# Redesigning a nanobody against a bacterial histidine kinase, change by change

The target is a histidine kinase from Alphaproteobacteria, possibly just one domain of it.

Target sequence: MAISDMIADSIVAAVISDPRLPDNPIIECNAAFEALTGYTREEVIGRNCRFLTGAGTEPQLMETLRAGIRERRPVMVEILNYRKDGHPFRNAVMVAPIFDSEGELLYFLGSQMQIPDGPDESRAAAARVKVEGLSPRQRTVLLAMAKGQLNKQIAHALGVSERTVKMHRAAMLRALGAQTTADAVRLAIEAGF

Starting nanobody, numbered straight along the chain: QVQLVEYGGGSVQAGGYLRLSCVASGSTFPILYMGWYRQAPGKERELVASIFSNGYTNYADSVKGRFTISRDNAKNTVYLQMNSLKPEDTAVYYCAAYERSRNGKLYWGQGTQVTVSS

The predicted pose of the binder on its target:
């Protein structure tokens, strides 16, 4: 699976970074990210996501993101970021690692969502309902994905073929109403997993 | 498969200069990233300088202000201008390239020797 497939064609802004390159630069982003931030793909490639920060960005939230990246674990913060034109927006940022079959870190998935005015808990409640509606097998697949596992690793853990994992994964995505790996992982994290 | 060939290595006295170049061939997708790494005997390979296709650069602290990286996207060629060379710059210099959409694999050249004598 091409890495761009993890984020392509979603309405949720997303990026992929490669920590094997110096300073964990963004190597892919989707059109929703361009629309949200005001930066073009060409302006974004090669840069670390910290370029979205500015004078009002909370240092403690930046450290929370850095700690998650350093510890190779999923992390989400609601942090103040800035569009290219300087307008601030509250960004519900998710960052999650992706590992190869040998446990080596390959990528980080990043997801960004401007938080609209309204009930503070509507996204978390909606995500929880969707995740709680999954079958036990679908939930197992989702949680493995949220830990950064790819199909081969999930197949090994479940004692099934990769083809079977692809089928469960497809069913899980449909049950969540998720278009991409990044969307599904975001829902898991929003639901509290 | 991407193949990389380095040019421009050699011997020079301290305070001198060299210009390295590296040509990438055989790519089927845009070369997103090109860089120069170096390895002295008994040491680990380290980044010297890198450049993305959009012009974004990164330099090791030890070479900032002395080395300049540039690239010609049309020729898939990266250059390293090395000024004010020091004996500690002595190493084999390797070109690296990162092809977009190929699972993030770096391709490496065979290396060119740079020797700086005091």
């Amino acid at each position: 699976m091409a890495i761009s497939d993890m984020i392509a064609d979603s309405i949720v802004a997303a990026v992929i970074s490669d920590p094997r390159l110096p300073d964990n630069p963004i190597i892919e982003c989707n059109a929703a990210f361009e629309a949200l931030t005001g930066y073009t793909r060409e302006e974004v490639i090669g840069r670390n996501c910290r370029f979205l920060t500015g004078a009002g960005t909370e240092p403690q939230l930046m450290e929370t993101l850095r700690a998650g990246i350093r510890e190779r674990r999923p992390v989400m913060v609601e942090i103040l970021n800035y569009r290219k034109d300087g307008h601030p927006f509250r960004n519900a940022v998710m960052v999650a690692p992706i590992f190869d079959s040998e446990g080596e870190l390959l990528y980080f998935l990043g997801s960004q969502m401007q938080i609209p005015d309204g009930p503070d808990e509507s996204r978390a409640a909606a995500a929880r309902v969707k995740v709680e509606g999954l079958s036990p097998r679908q939930r197992t697949v989702l949680l493995a994905m949220a830990k950064g596992q790819l199909n081969k690793q999930i197949a090994h853990a479940l004692g099934v073929s990769e083809r079977t994992v692809k089928m469960h994964r497809a069913a899980m995505l449909r049950a969540l109403g998720a278009q991409t790996t990044a969307d599904a992982v975001r829902l898991a994290i929003e639901a509290g997993f | 498969q991407v193949q990389l060939v380095e040019y421009g290595g050699g011997s020079v006295q301290a305070g001198g200069y060299l210009r390295l170049s590296c040509v990438a061939s055989g790519s089927t997708f845009p070369i997103l990233y090109m860089g120069w790494y170096r390895q002295a005997p008994g040491k680990e390979r380290e980044l010297v300088a890198s450049i993305f296709s959009n012009g974004y650069t990164n330099y090791a602290d030890s070479v900032k202000g002395r080395f300049t990286i540039s690239r010609d996207n049309a020729k898939n060629t990266v250059y390293l201008q090395m000024n004010s060379l020091k004996p500690e710059d002595t190493a084999v210099y390797y070109c690296a390239a990162y092809e977009r959409s190929r699972n993030g694999k770096l391709y490496w050249g065979q290396g060119t020797q740079v020797t700086v004598s005091s």

Every structure and outcome below is computed, judged from the modelled binding interface; none of it has been measured.

## Round 1: L32R, Y56W, N58D, N103R

The starting design is the first incumbent. In its first CDR loop, L32 packs against the target's I27 and I45. In the second, Y56 lies on G46 and R47, while N58 has no steady contact. In the third, the backbone of N103 hydrogen-bonds to Y107.

Any binding penalty from L32R, Y56W, N58D and N103R together?

Prediction: Yes, a penalty. The model no longer places the binder with any confidence, so there are no new contacts to read. One likely contributor is L32R, which puts a charge where a greasy side chain had met two isoleucines. The starting design stays.

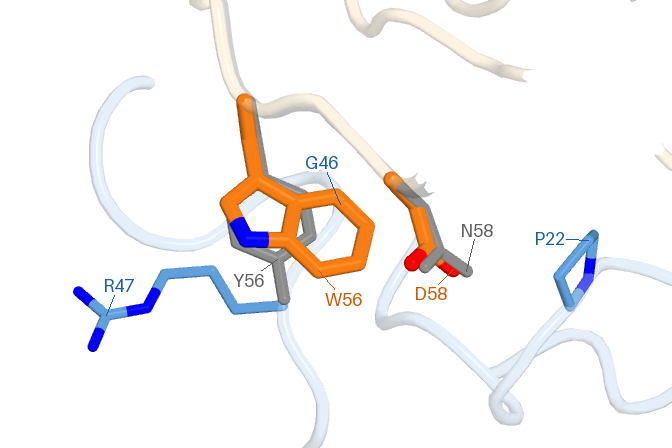
Close-up of Y56W and N58D laid onto the earlier design's pose, with the old side chains in gray, the new ones in orange and the target's P22, G46 and R47 in blue. Throughout, dashed lines are the polar contacts of just the one model drawn; the description keeps to bonds found in a majority of the models.

## Round 2: Y33M, F52K, N103L, G104E

Y33 packs on the target's L21 and P22, and F52 covers L21, P25 and G46. The backbones of N103 and G104 hydrogen-bond to Y107 and R20 respectively.

How should Y33M, F52K, N103L and G104E fare together against the incumbent?

Prediction: Likely impaired. Again the modelled pose can't be trusted, and the four changes can't be separated. F52K is a plausible culprit, since it trades a broad aromatic ring for a charged chain on a largely nonpolar patch. The starting design remains the incumbent.

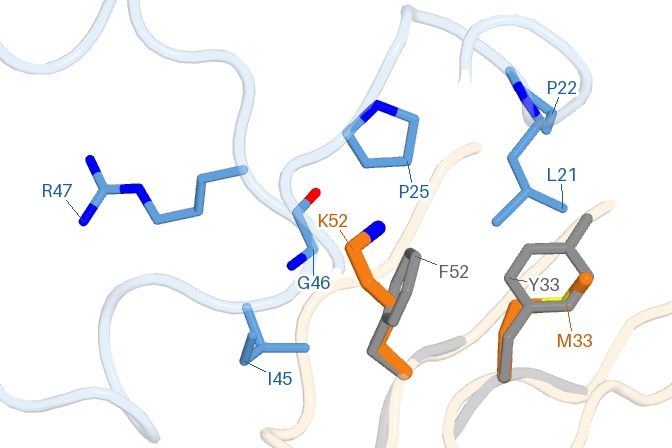
Close-up of Y33M and F52K laid onto the earlier design's pose, with the target's L21, P22, P25, I45, G46 and R47.

## Round 3: R102G, K105V

Both residues sit in the third CDR loop, and neither R102 nor K105 has a steady contact with the target.

Quick sanity check on R102G with K105V: gain, loss or wash?

Prediction: Gain. G102 now grazes the target's I3 and Y107, while V105 still touches nothing. Nearby, the side chain of R100 picks up a hydrogen bond to the backbone of I27, though Y98 gives up its packing there. Shedding two positive charges close to a surface that carries arginines may help, but the pair can't be split. Both changes carry forward.

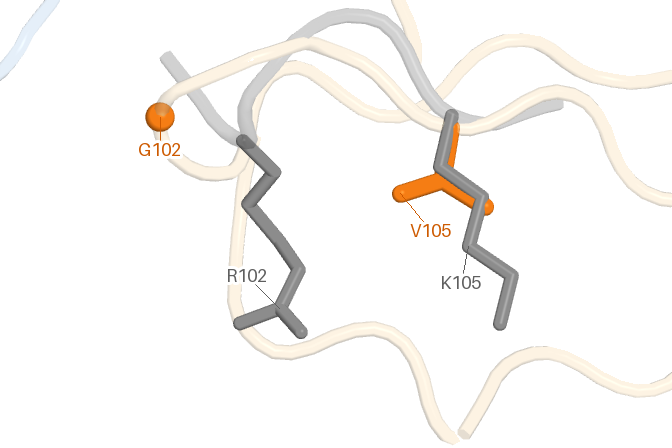
Close-up of R102G and K105V, with no target residue near enough to be drawn.

## Round 4: R100K

R100, also in the third CDR loop, has a salt bridge with the target's E28 and a side-chain hydrogen bond to the backbone of I27. It also sits near R41, which carries the same charge.

What does R100K do to binding?

Prediction: Improvement, and a large one. K100 keeps the salt bridge and the awkward closeness to R41, but swaps the hydrogen bond for packing on I27. Y98 settles back onto I27 too. That extra nonpolar contact may contribute, though the contacts hardly account for so big a step. K100 joins the incumbent.

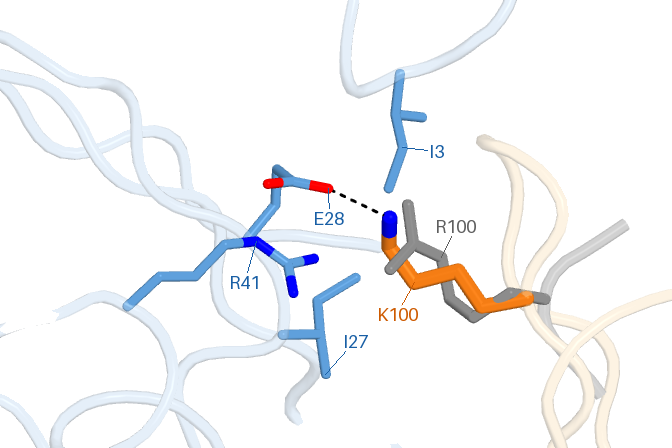
Close-up of R100K, with the target's I3, I27, E28 and R41.

## Round 5: S53I

S53 is in the second CDR loop and makes no steady contact with the target.

Any binding penalty from S53I?

Prediction: Yes, a heavy one. I53 finds nothing to touch either. Around it, L32 loses I45, and both Y98 and K100 stop packing on I27. There are gains as well: Y37 packs on P22, K100 hydrogen-bonds to the backbone of I27, and the backbone of N103 bonds to R20. A greasy side chain with no partner may be a cost in itself, but the contacts don't fully explain the drop. S53 stays.

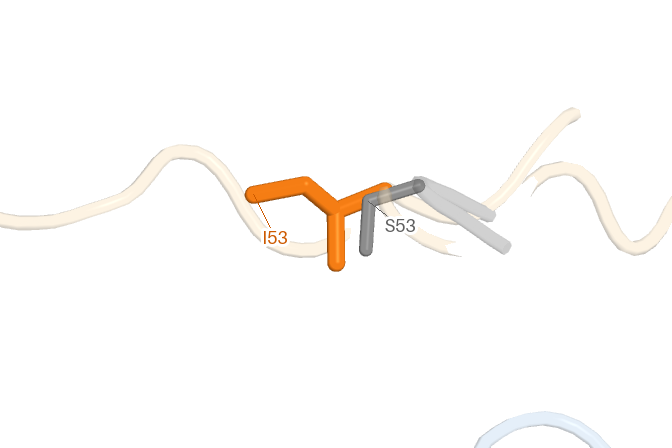
Close-up of S53I, with no target residue near enough to be drawn.

## Round 6: K100Y, G102P

K100 packs on the target's I27 and pairs with E28, with R41's like charge close by. G102 only brushes A2, I3 and S4.

Where should K100Y and G102P together land relative to the incumbent?

Prediction: Likely improved. Y100 packs on I3 and holds E28 with a hydrogen bond instead of a salt bridge. P102 packs on A2 and forms a backbone-to-backbone hydrogen bond with I3. A neutral ring at 100 keeps a hold on E28 without crowding R41 with positive charge, which may be part of the benefit. Both changes are kept.

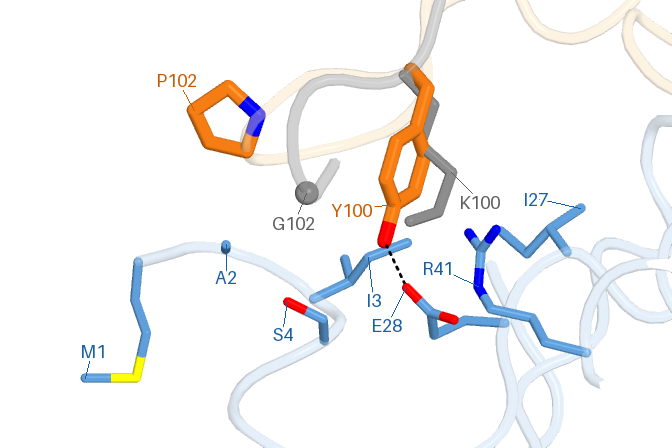
Close-up of K100Y and G102P, with the target's M1, A2, I3, S4, I27, E28 and R41.

## Round 7: S53I, Y56W

S53I returns, this time beside Y56W. S53 still touches nothing, and Y56 packs on the target's G46 and R47.

S53I plus Y56W: gain, loss or wash?

Prediction: Loss, and a large one. I53 again has no contact, W56 keeps R47 but not G46, and L32 slips off I27. Since S53I fared just as badly alone, it is the likelier source, though this pair doesn't prove it. The incumbent is unchanged.

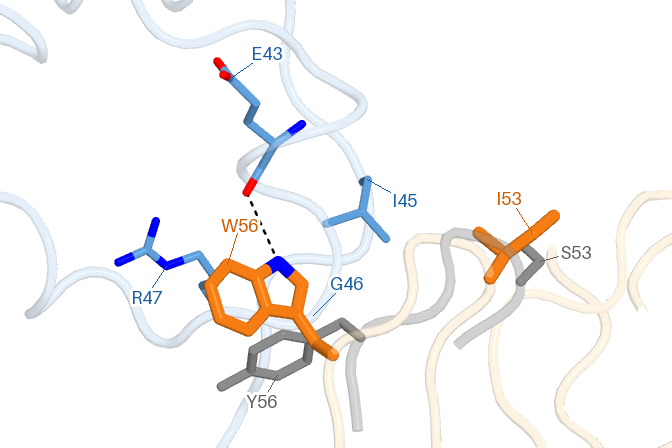
Close-up of S53I and Y56W, with the target's E43, I45, G46 and R47.

## Round 8: Y56W, P102G

Now Y56W comes with P102G. Y56 rests on the target's G46 and R47; P102 packs on A2 and shares a backbone hydrogen bond with I3.

Describe the binding consequence of Y56W with P102G.

Prediction: None; the two designs come out about level. W56 packs on R47 alone. G102 has backbone hydrogen bonds with both I3 and S4, and N103 now reaches A2 and the backbone of I3, while Y100 loses I3. These gains and losses may simply offset each other. The incumbent keeps Y56 and P102.

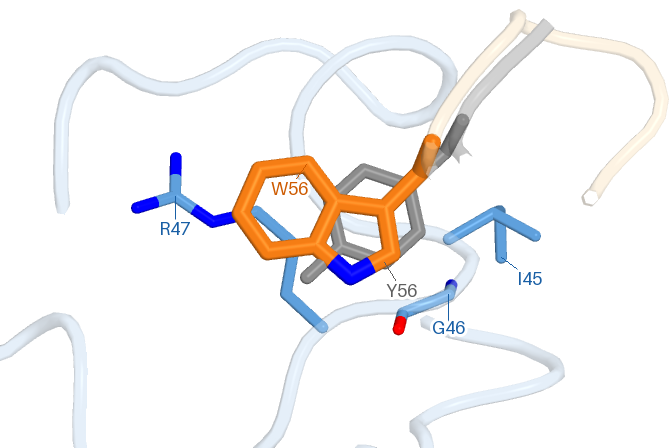
Close-up of Y56W, with the target's I45, G46 and R47.

## Round 9: Y98R, P102G

Y98, in the third CDR loop, hydrogen-bonds to the target's D18 and packs on D18, L21 and I27. P102 is as before.

Does Y98R with P102G carry a binding penalty?

Prediction: Yes, a severe one. R98 forms a salt bridge with D18, a hydrogen bond to Y107 and some packing on L21, but I27 is left uncovered. Y100 loses I3, the backbone of G104 loses Y107, and G102 merely grazes Y107. P102G came out level in other company, so suspicion falls on Y98R: new polar bonds may not repay the lost aromatic packing. Neither change is kept.

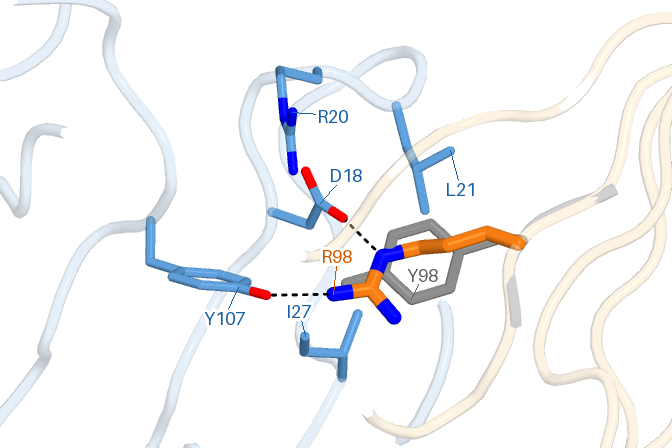
Close-up of Y98R, with the target's D18, R20, L21, I27 and Y107.

## Round 10: F52H, G104M

F52 packs on the target's L21, P25 and G46. The backbone of G104 hydrogen-bonds to R20 and Y107.

What is the expected outcome of F52H and G104M against the incumbent?

Prediction: Likely much impaired. The model loses its confident placement, so no new contacts can be read. Histidine is smaller and more polar than phenylalanine, and methionine adds bulk where glycine had none; either could be at fault. The incumbent stands.

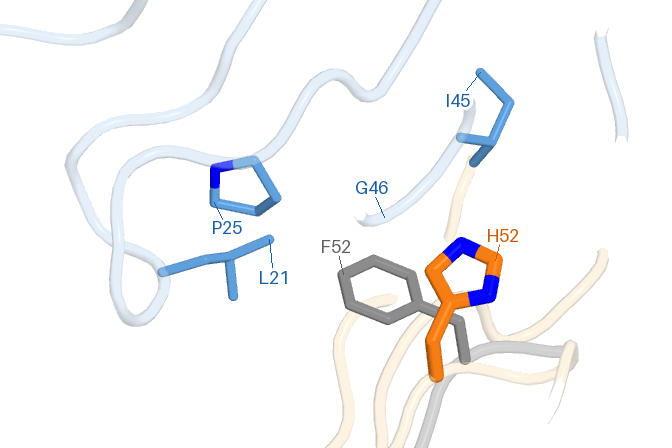
Close-up of F52H, with the target's L21, P25, I45 and G46.

## Round 11: L32I, Y33N, Y100R, L106F

L32 packs on the target's I27 and I45, Y33 on L21 and P22, and L106 on L21. Y100 packs on I3 and hydrogen-bonds to E28.

Gain, loss or wash for L32I, Y33N, Y100R and L106F?

Prediction: Loss. I32 keeps only I27, and N33 only L21. R100 still packs on I3 and gains a salt bridge with E28, F106 adds R20, F52 reaches I45 and N58 reaches P22. The thinner nonpolar contact in the first CDR loop may outweigh these additions, but four changes at once leave the cause open. None is kept.

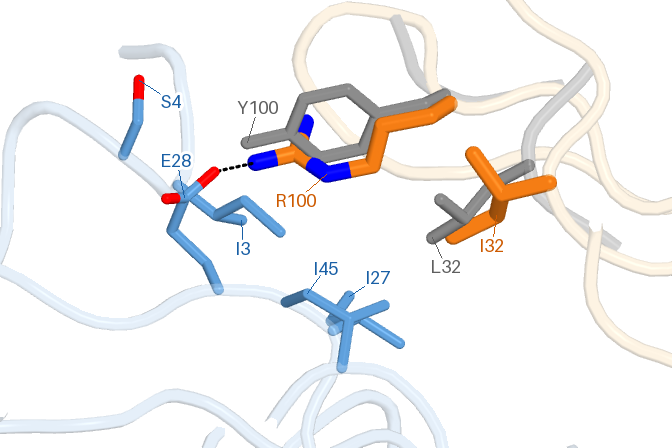
Close-up of L32I and Y100R, with the target's I3, S4, I27, E28 and I45.

## Round 12: Y33M, F52L, Y100K, L106I

The same incumbent is tested at Y33, Y100 and L106 again, plus F52, which covers the target's L21, P25 and G46.

A verdict on the effect of Y33M, F52L, Y100K and L106I on binding?

Prediction: Decline, and a steep one. M33 holds only L21, L52 only G46, and I106 moves from L21 to R20. K100 packs on I27 and pairs with E28, but sits near R41 once more. Less nonpolar cover from position 52 is one plausible reason among several. The incumbent doesn't move.

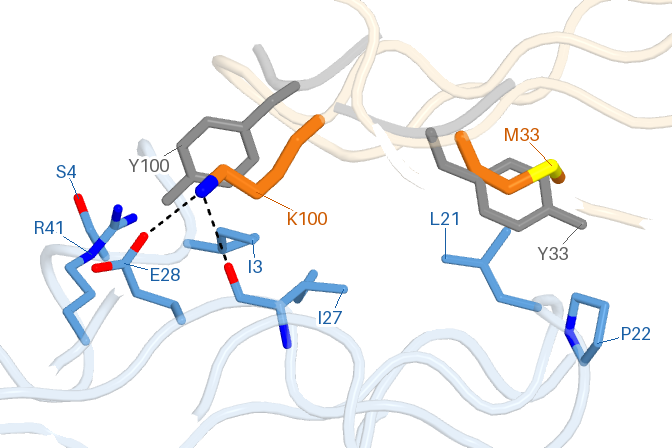
Close-up of Y33M and Y100K, with the target's I3, S4, L21, P22, I27, E28 and R41.

## Round 13: Y33M, Y56W, Y100W, P102G

Y33 packs on the target's L21 and P22, Y56 on G46 and R47, and P102 on A2, with its backbone bonded to I3. Y100 packs on I3 and hydrogen-bonds to E28.

Is there a binding penalty from Y33M, Y56W, Y100W and P102G?

Prediction: None; it's a bonus. W100 packs on I27, E28 and Y107 and keeps a hydrogen bond to E28. G102 has backbone hydrogen bonds with I3 and S4. M33 and W56 each touch less than before, holding L21 and R47. F52 trades L21 for I45, and N58 gains P22. Because Y56W with P102G was level earlier, the larger aromatic surface at 100 may matter most, though Y33M came along too. All four changes carry forward.

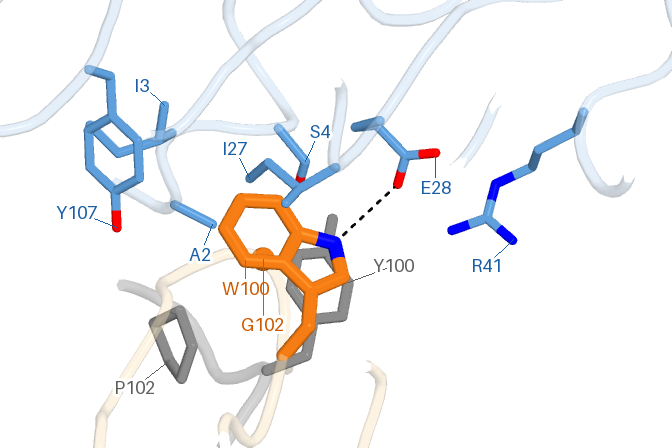
Close-up of Y100W and P102G, with the target's A2, I3, S4, I27, E28, R41 and Y107.

## Round 14: W56Y, W100R

W56 packs on the target's R47. W100 covers I27, E28 and Y107 and hydrogen-bonds to E28.

How do W56Y and W100R compare with the incumbent?

Prediction: Likely impaired. Y56 still packs on R47. R100 packs on I3, pairs with E28 and hydrogen-bonds to the backbone of I27, yet it sits near R41, and G102 loses its bonds with I3 and S4. L32 gains I45 and N103 gains Y107. Renewed repulsion from R41 may be part of the cost. Both tryptophans stay.

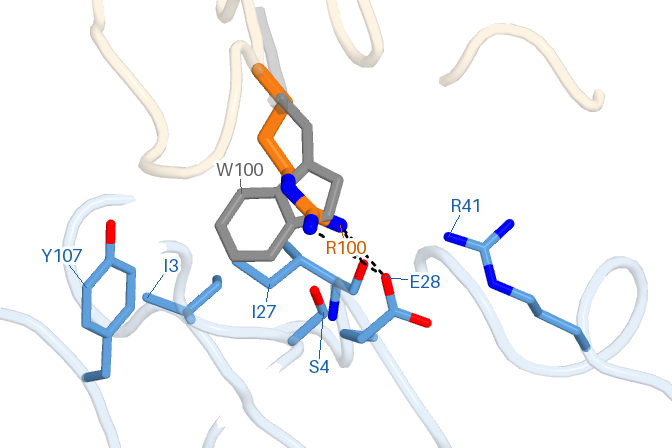
Close-up of W100R, with the target's I3, S4, I27, E28, R41 and Y107.

## Round 15: L32M, S50F

L32 now touches the target's I27 and I45 only lightly, and S50, in the second CDR loop, just reaches P22.

L32M with S50F: gain, loss or wash?

Prediction: Loss, a large one. M32 packs on both isoleucines and F50 on P22, while N58 lets go of P22. On contacts alone this looks like an advance, so they don't explain the result. The incumbent stays.

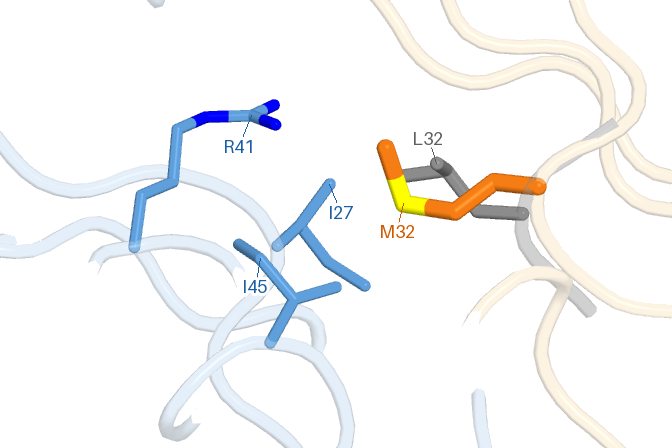
Close-up of L32M, with the target's I27, I45 and R41.

## The overall best

The round 13 design is the best of the run, predicted to be far better than the starting nanobody. It differs from it by Y33M, Y56W, R100W, R102G and K105V.

Final nanobody: QVQLVEYGGGSVQAGGYLRLSCVASGSTFPILMMGWYRQAPGKERELVASIFSNGWTNYADSVKGRFTISRDNAKNTVYLQMNSLKPEDTAVYYCAAYEWSGNGVLYWGQGTQVTVSS

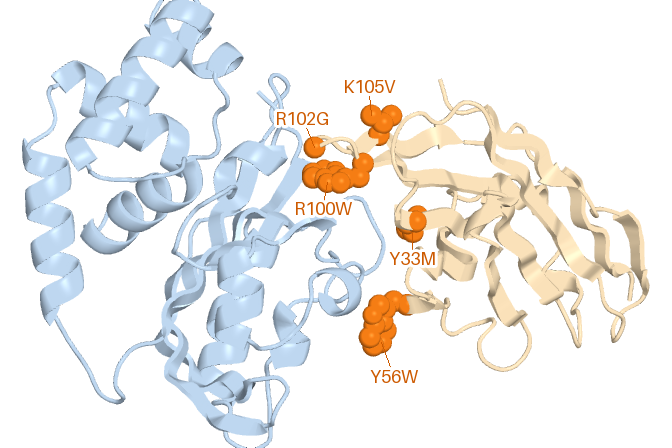
The whole final complex, target in pale blue and binder in pale orange, with the side chains that differ from the start as orange spheres.

## What this target wants from a binder

The predictions favor a mostly nonpolar, aromatic face with a few well-placed polar contacts. At 100, a neutral aromatic that packs and also hydrogen-bonds to the target's E28 does best. Lysine beat arginine there, but every return to a positive charge from an aromatic came in a round that fell back, always with other changes.

Y98 joins D18 to the nonpolar L21 and I27, and arginine looks like a poor substitute. F52 covers the patch around P25, I45 and G46; lysine, histidine and leucine there all appeared in declining rounds. Position 32 seems to suit leucine, though its replacements were never tested alone. Position 33 accepts methionine in the best design, and position 56 seems content with tyrosine or tryptophan against R47.

Glycine at 104 is worth keeping for its backbone bonds to R20 and Y107, while 102 works as glycine or proline. L47, on P22, and N54, whose side chain bonds to the backbone of E42 and I45, were never varied, so their importance is only inferred.

The clearest thing to avoid is isoleucine at 53, heavily penalized even alone. Extra positive charge near R41 also looks unwise. And more contact isn't always better: the last round added packing and was still predicted to bind far worse.